# Variants of a minibinder against a YlxR family protein

The target is a YlxR family protein from Actinomycetes.

Target sequence: MSGRTHGGACPERMCVGCRERAAKSDLLRIVRIGDECVPDDRGTLPGRGAYVHPAVVCLDQAVRRRAFSRALRSEGPLDTAALRLRVQRAAEQDE

Starting binder sequence: MSKLTKKLMKKILKVIDELADRVKNPRISDFLIMMYGKILDVKSDKEFMARYGKLAKMSDKELEKFFKKEGLKYAKKYPNEPDDQ

Co-folded model of the target and the binder:
């Protein structure tokens, strides 16, 4: 799962909350299923992904600016309840 | 924040949204999202005109061309990976 490969630097993605680039392994991948933002911890779900730091501040920025709708190409609002629970759990862990 | 500045900002943001709806390259999409947020976060007329005054003078077609060109530059710097979709 977290095996370090020889060669190649870790891919980077942009956090849609703070808009800074980070290693993909430091970011939470999100996909859209219907009208819901679904956290994709293993990165195995198909489809277009968006990435965000698993931190409340980045989640709040993304929600306030409707970044998930743009990144996941949704015309309407997306349900972020599951995503918020996942991020809150991460924030309650050490640090 | 004047009404004129908000109108100019809204014009630019609308072009970004319309382009984002059509873009399939995830790195260009990232670029558009980043630019949307940066422009939206500007709080003062002075900062907006300093950073985006040149864009505020462009037509919709010029803006689209500009963002496509800059998005391609971004995509060359941060190319797609095998797991992109």
């Amino acid at each position: 799962m977290s095996g370090r490969t020889h060669g190649g630097a870790c891919p980077e993605r942009m956090c849609v909350g703070c808009r800074e680039r980070a290693a993909k392994s430091d970011l939470l991948r999100i996909v859209r299923i219907g009208d819901e933002c679904v956290p994709d911890d293993r990165g195995t779900l198909p489809g277009r992904g968006a990435y965000v730091h698993p931190a409340v501040v980045c989640l709040d920025q993304a929600v306030r600016r409707r970044a998930f709708s743009r990144a996941l190409r949704s015309e309407g609002p997306l349900d972020t309840a599951a995503l918020r629970l996942r991020v809150q759990r991460a924030a309650e862990q050490d640090e | 924040m004047s009404k004129l500045t908000k109108k100019l900002m809204k014009k630019i943001l609308k072009v970004i949204d319309e382009l984002a709806d059509r873009v399939k390259n995830p790195r260009i999409s990232d670029f558009l999202i980043m630019m949307y947020g940066k422009i939206l976060d500007v709080k003062s007329d002075k900062e907006f005109m300093a950073r985006y005054g040149k864009l505020a003078k462009m037509s919709d077609k010029e803006l689209e061309k500009f963002f496509k060109k800059e998005g391609l530059k971004y995509a060359k710097k941060y190319p797609n990976e095998p797991d992109d979709q």

Nothing here is measured: every structure and every effect on binding is a computed prediction.

## Candidate 1: D21Q

Problem: Describe how the D21Q variant binds the target compared with the starting design.

Solution: It is predicted to bind much more tightly. In helix 1 of the binder, D21 makes a backbone hydrogen bond to target R73. Q21 instead rests against R73 and hydrogen-bonds to the backbone of target S74. Binder A20 also gains contact with target R70, and binder I33 with target V16, suggesting that the longer, neutral side chain helps the surrounding surface settle. This candidate becomes the current lead.

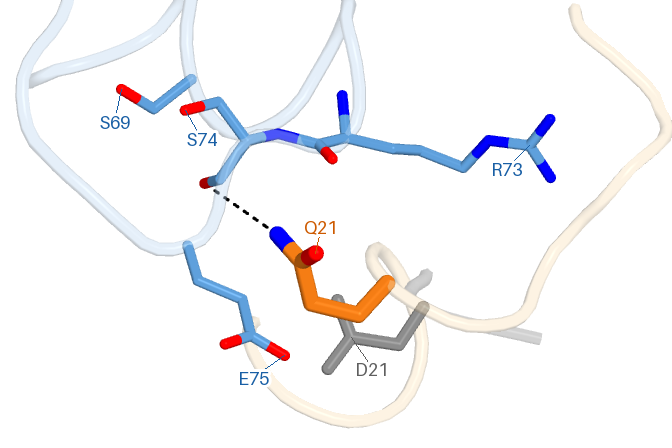
D21Q is shown with the old side chain in gray, the new one in orange, and target S69, R73, S74 and E75 in blue. Dashes in these pictures mark polar contacts in a single prediction; the text goes by what most predictions agree on, which may be fewer bonds.

## Candidate 2: Y78I

Problem: Say plainly whether Y78I helps or harms binding.

Solution: It harms predicted binding severely. In the current lead, Y78 sits in a binder loop and lies against target R21. With isoleucine there, the binder cannot be placed reliably on the target. A flat aromatic ring probably offers the arginine a surface that a branched aliphatic group cannot. Y78 stays.

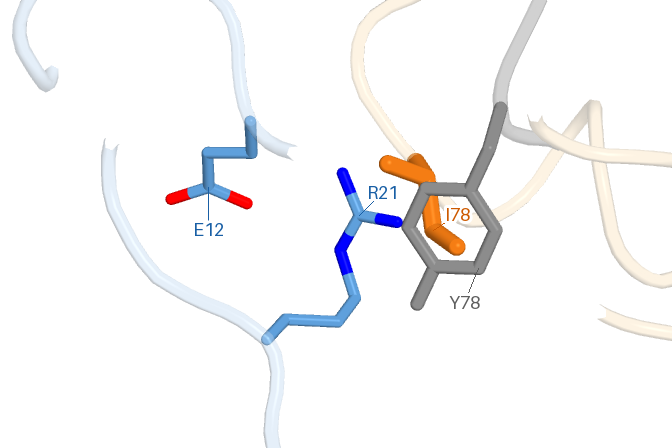
Y78I is shown with target E12 and R21.

## Candidate 3: K38E

Problem: Could K38E give the binder a tighter hold on the target?

Solution: No, the modelled hold stays similar to that of the current lead. Binder K38, in helix 2, only grazes target R19, whereas E38 forms a salt bridge with it. The charges now match, but perhaps the new pair adds little because binder D41 already engages that arginine. The change is not carried forward.

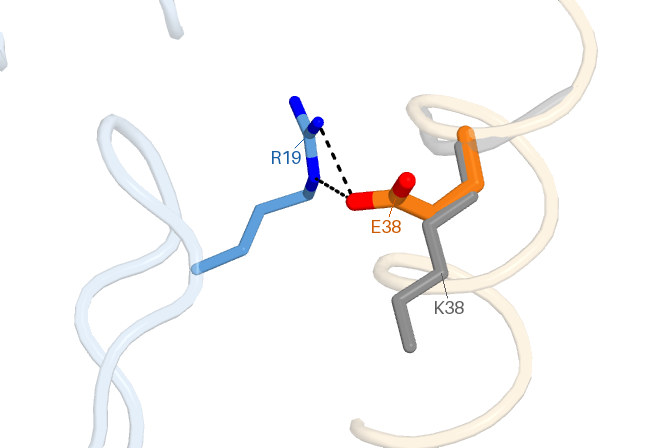
K38E is shown with target R19.

## Candidate 4: D84Q

Problem: Does the D84Q variant lose affinity for the target?

Solution: Yes, it is predicted to lose affinity. D84, in the binder's C-terminal tail, forms a salt bridge with target R13, while neutral Q84 merely brushes target P46. The bridge between binder D83 and target K24 also disappears. Binder Q21 gains a backbone hydrogen bond to target R73, and binder R27 no longer sits near the like charge of target R21, but these apparently do not compensate. The current lead keeps D84.

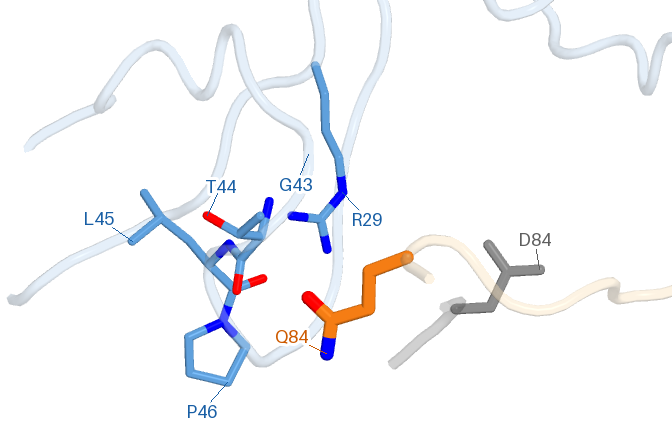
D84Q is shown with target R29, G43, T44, L45 and P46, with the old binder laid onto the new pose.

## Candidate 5: Q85L

Problem: How would Q85L alter the binder's engagement with the target?

Solution: It weakens the computed engagement. Q85, the binder's last residue, leans on target G47, but leucine finds no lasting partner. Elsewhere, binder Q21 gains a backbone hydrogen bond to target R73, and binder R27 settles against target R13 and away from target R21. The likely cost is a looser tail, with a polar amide suiting this target loop better than a hydrocarbon. Q85 is retained.

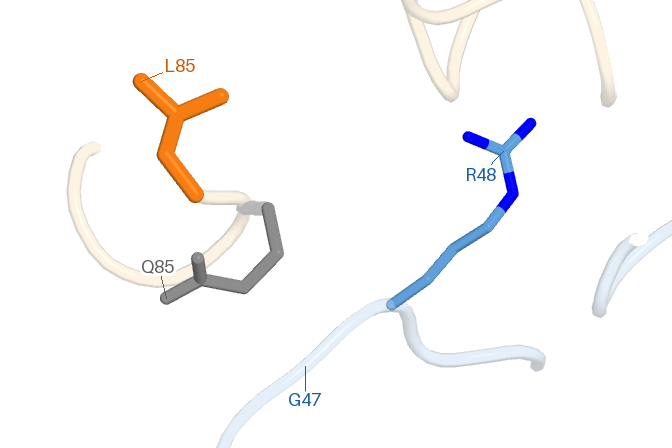
Q85L is shown with target G47 and R48.

## Candidate 6: Q21G

Problem: Is Q21G deleterious to binding of the target?

Solution: Yes, it is predicted to be deleterious. Glycine keeps only a faint contact with target R73 and lacks the glutamine's hydrogen bond to the backbone of target S74. Binder A20, V23 and I33 also lose their contacts with target R70, R73 and V16, respectively. This supports the idea that the Q21 side chain steadies a wider patch, and it stays in the current lead.

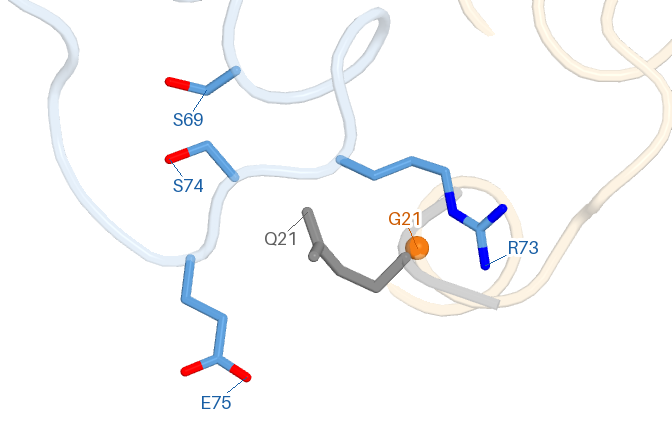
Q21G is shown with target S69, R73, S74 and E75.

## Candidate 7: Y78D

Problem: How does the Y78D variant bind compared with the current lead?

Solution: It is expected to bind far more weakly. The binder gives up the tyrosine that rests on target R21, and no dependable arrangement of the complex emerges. Aspartate could in principle pair with an arginine, but here negative charge seems no better a substitute for the ring than isoleucine's hydrophobic bulk. The change is dropped.

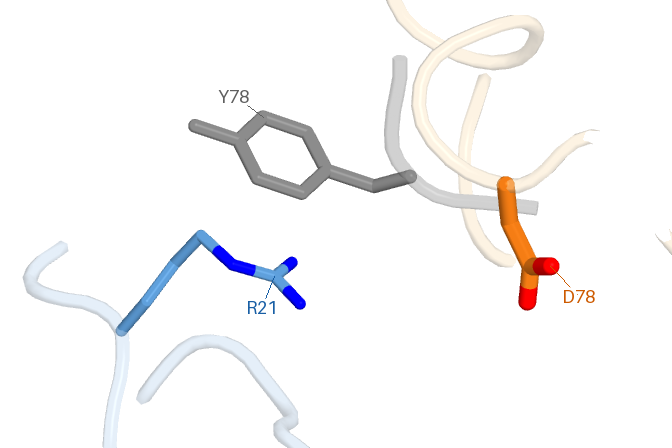
Y78D is shown with target R21, with the variant laid onto the earlier design's pose.

## Candidate 8: V23W

Problem: Does V23W help or harm binding?

Solution: It does great harm in the prediction. V23, in the loop after binder helix 1, makes a backbone hydrogen bond to target R73. W23 only skims target R48 and R73, and binder Q21 stops resting against R73 as well. The bulky indole may shift the loop, which would explain how a side-chain change can cost a backbone bond. The current lead keeps V23.

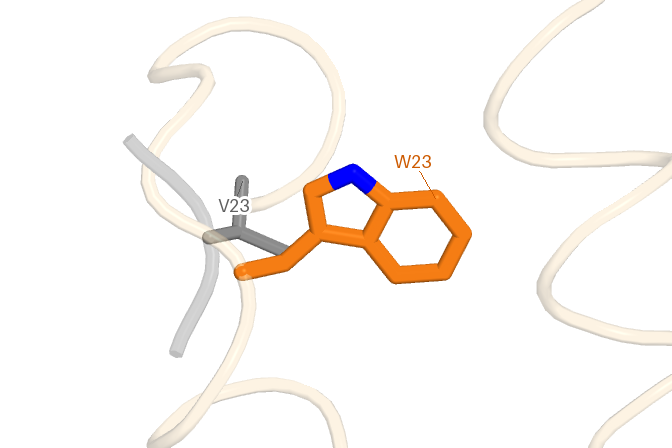
V23W is shown with no target residue close enough to be drawn.

## Candidate 9: D30A

Problem: Could D30A tighten the binder's hold on the target?

Solution: No, the predicted hold is much looser. D30, in binder helix 2, sits against target M14. The alanine variant has no trustworthy docked position, so its contacts cannot be read. Alanine removes both reach and negative charge beside an arginine-rich surface, and either loss could be responsible. The change is set aside.

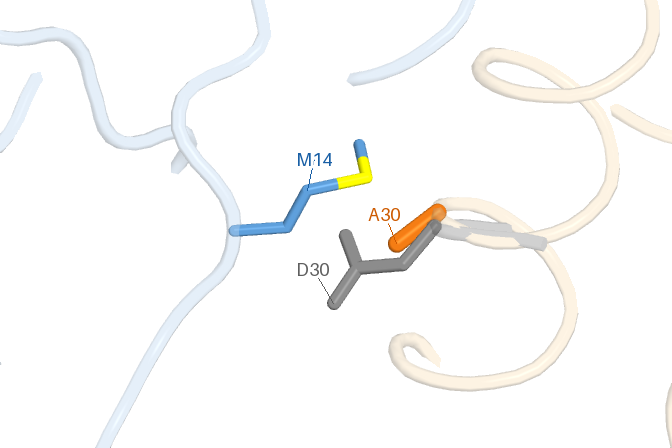
D30A is shown with target M14, with the variant laid onto the earlier design's pose.

## Candidate 10: Y74Q

Problem: Does Y74Q cost the binder affinity for the target?

Solution: Yes, computed affinity falls sharply. Y74, in binder helix 4, hydrogen-bonds to target R21, and with glutamine the binder's placement becomes uncertain. Glutamine can form hydrogen bonds too, but it is shorter and more flexible. The rigid ring of tyrosine plausibly holds its hydroxyl just where the arginine can use it. Y74 stays.

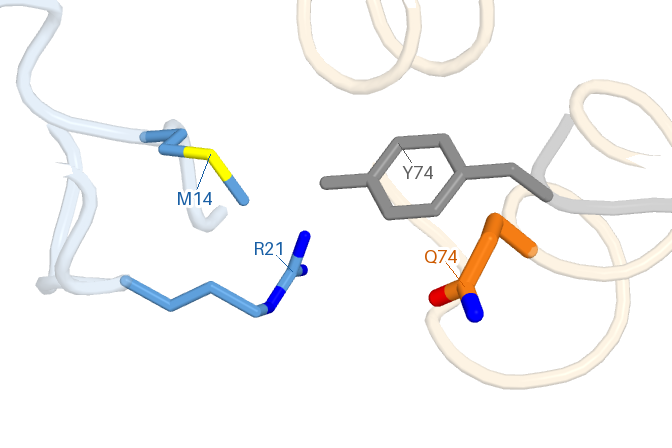
Y74Q is shown with target M14 and R21.

## Candidate 11: D84N

Problem: What would D84N do to the binder's engagement with the target?

Solution: It greatly weakens the modelled engagement. Binder N84 hydrogen-bonds to the backbone of target L45 in place of the aspartate's salt bridge with target R13. As with D84Q, binder D83 loses its bridge to target K24, and binder R27 is no longer close to target R21. Asparagine is nearly the size of aspartate, so charge is probably what matters. The contacts do not explain why it fares worse than glutamine. D84 remains.

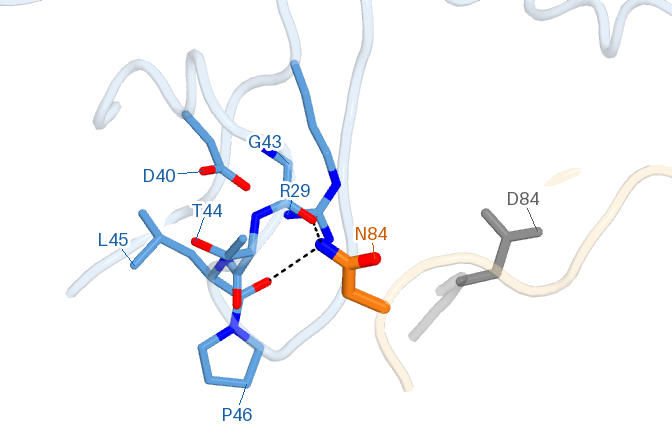
D84N is shown with target R29, D40, G43, T44, L45 and P46, with the old binder laid onto the new pose.

## Candidate 12: D30E

Problem: Is D30E deleterious to binding?

Solution: No, it is predicted to be advantageous. Binder E30 keeps the aspartate's contact with target M14, and adds a hydrogen bond to that residue's backbone and a salt bridge with target R21. The extra methylene group appears to carry the same charge to partners that aspartate cannot reach. This candidate, with D21Q and D30E, becomes the current lead.

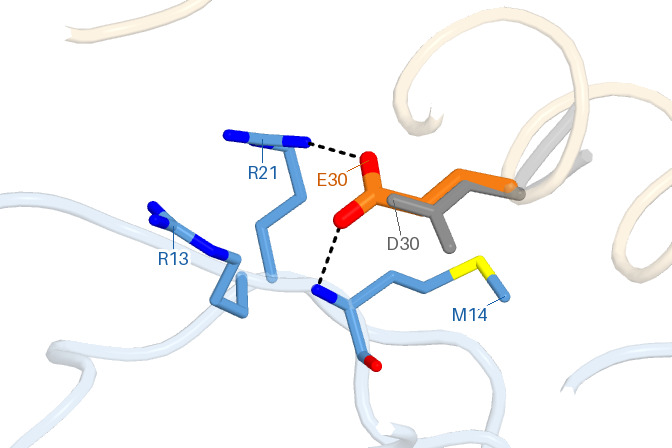
D30E is shown with target R13, M14 and R21.

## Candidate 13: E18K

Problem: Describe how the E18K variant binds relative to the current lead.

Solution: It is expected to bind about as well. Position 18 lies in binder helix 1, and neither glutamate nor lysine makes a persistent contact with the target. Even against so basic a partner, reversing a charge seems to matter little when the side chain is not engaged. The current lead keeps E18.

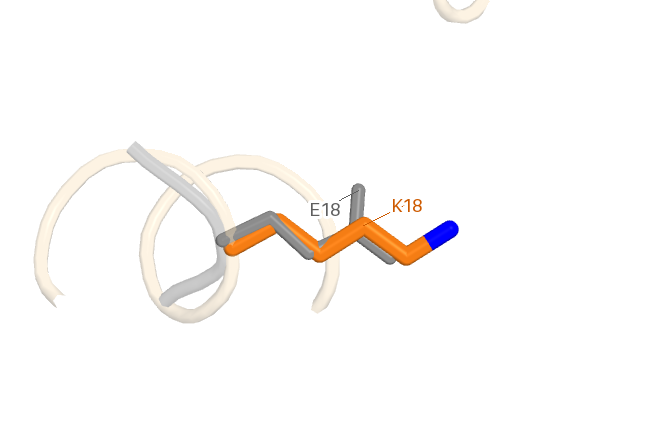
E18K is shown with no target residue near enough to appear.

## Candidate 14: E81D

Problem: Say plainly whether E81D helps or harms binding.

Solution: It helps, according to the prediction. E81, in the binder's tail, lies against target P11. D81 preserves that contact and adds a salt bridge with target R13, while binder D83 gives up its own bridge to R13. The shorter side chain presumably positions its carboxylate well enough to make the exchange worthwhile. E81D joins D21Q and D30E in the current lead.

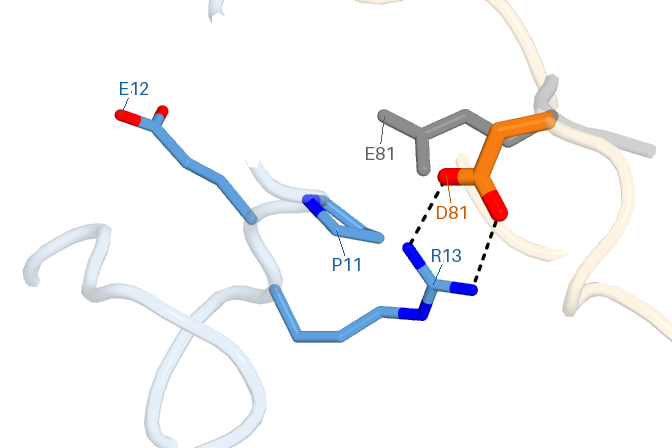
E81D is shown with target P11, E12 and R13.

## Candidate 15: Y78D

Problem: With E30 and D81 now in the binder, could Y78D give it a tighter hold?

Solution: No, the computed hold is far looser. Without the binder's tyrosine against target R21, the complex again has no reliable arrangement. The salt bridges gained since candidate 7 apparently cannot stand in for the ring. The current lead is unchanged.

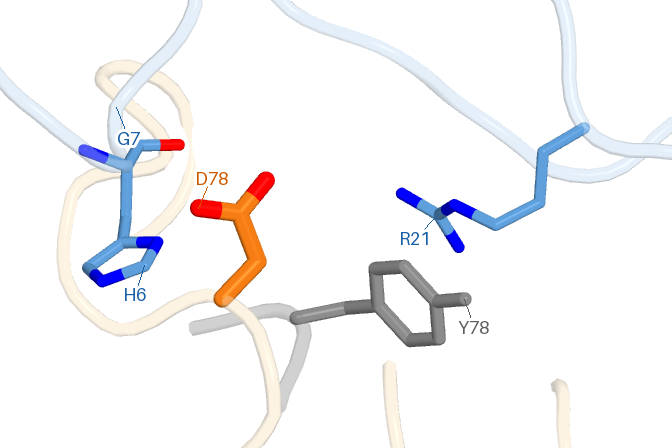
Y78D is shown with target H6, G7 and R21, with the variant laid onto the earlier design's pose.

## Candidate 16: D41Q

Problem: Does the D41Q variant lose affinity for the target?

Solution: Yes, a large loss is predicted. D41, in binder helix 2, forms salt bridges with target R19 and R65. Q41 manages only a hydrogen bond to R19. A neutral amide is probably a poor replacement for a carboxylate shared between positive side chains. D41 is kept.

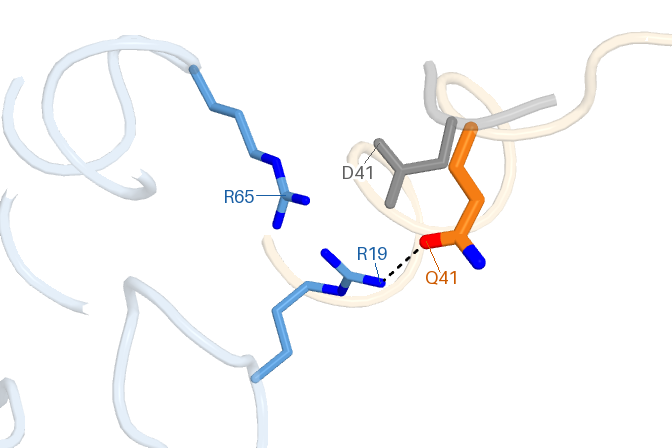
D41Q is shown with target R19 and R65.

## The design with D21Q, D30E and E81D

Candidate 14 ranks highest in the series. It is predicted to bind far better than the starting design, and its interface is modelled with confidence.

Final binder sequence: MSKLTKKLMKKILKVIDELAQRVKNPRISEFLIMMYGKILDVKSDKEFMARYGKLAKMSDKELEKFFKKEGLKYAKKYPNDPDDQ

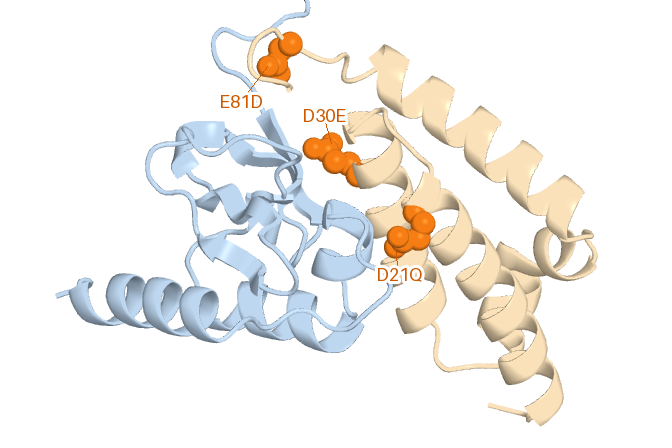
The whole final complex is shown with the target in pale blue, the binder in pale orange, and the side chains from D21Q, D30E and E81D as orange spheres.

## What this target wants from a binder

The predictions favor acidic side chains placed precisely against the target's basic residues. Binder E30 pairs with target R21, binder D41 with target R19 and R65, and binder D81 and D84 with target R13. The preferred length depends on the site: glutamate at position 30, aspartate at 81. Added negative charge is not always useful, as K38E shows.

They also favor tyrosines at binder positions 74 and 78 around target R21, glutamine at 21 and a compact valine at 23 beside target R73, and glutamine at 85, which hydrogen-bonds to the backbone of target G47 in the final design. Binder I33 and M34 cover target M14, binder D17 and Y36 engage target R70, and binder D83 pairs with target K24, although no candidate changes these positions.

The changes to avoid in the binder, on these predictions, are neutralizing D41 or D84, replacing the ring at 74 or 78, trimming away the side chain at 21 or 30, crowding position 23 with tryptophan, and ending the tail with leucine.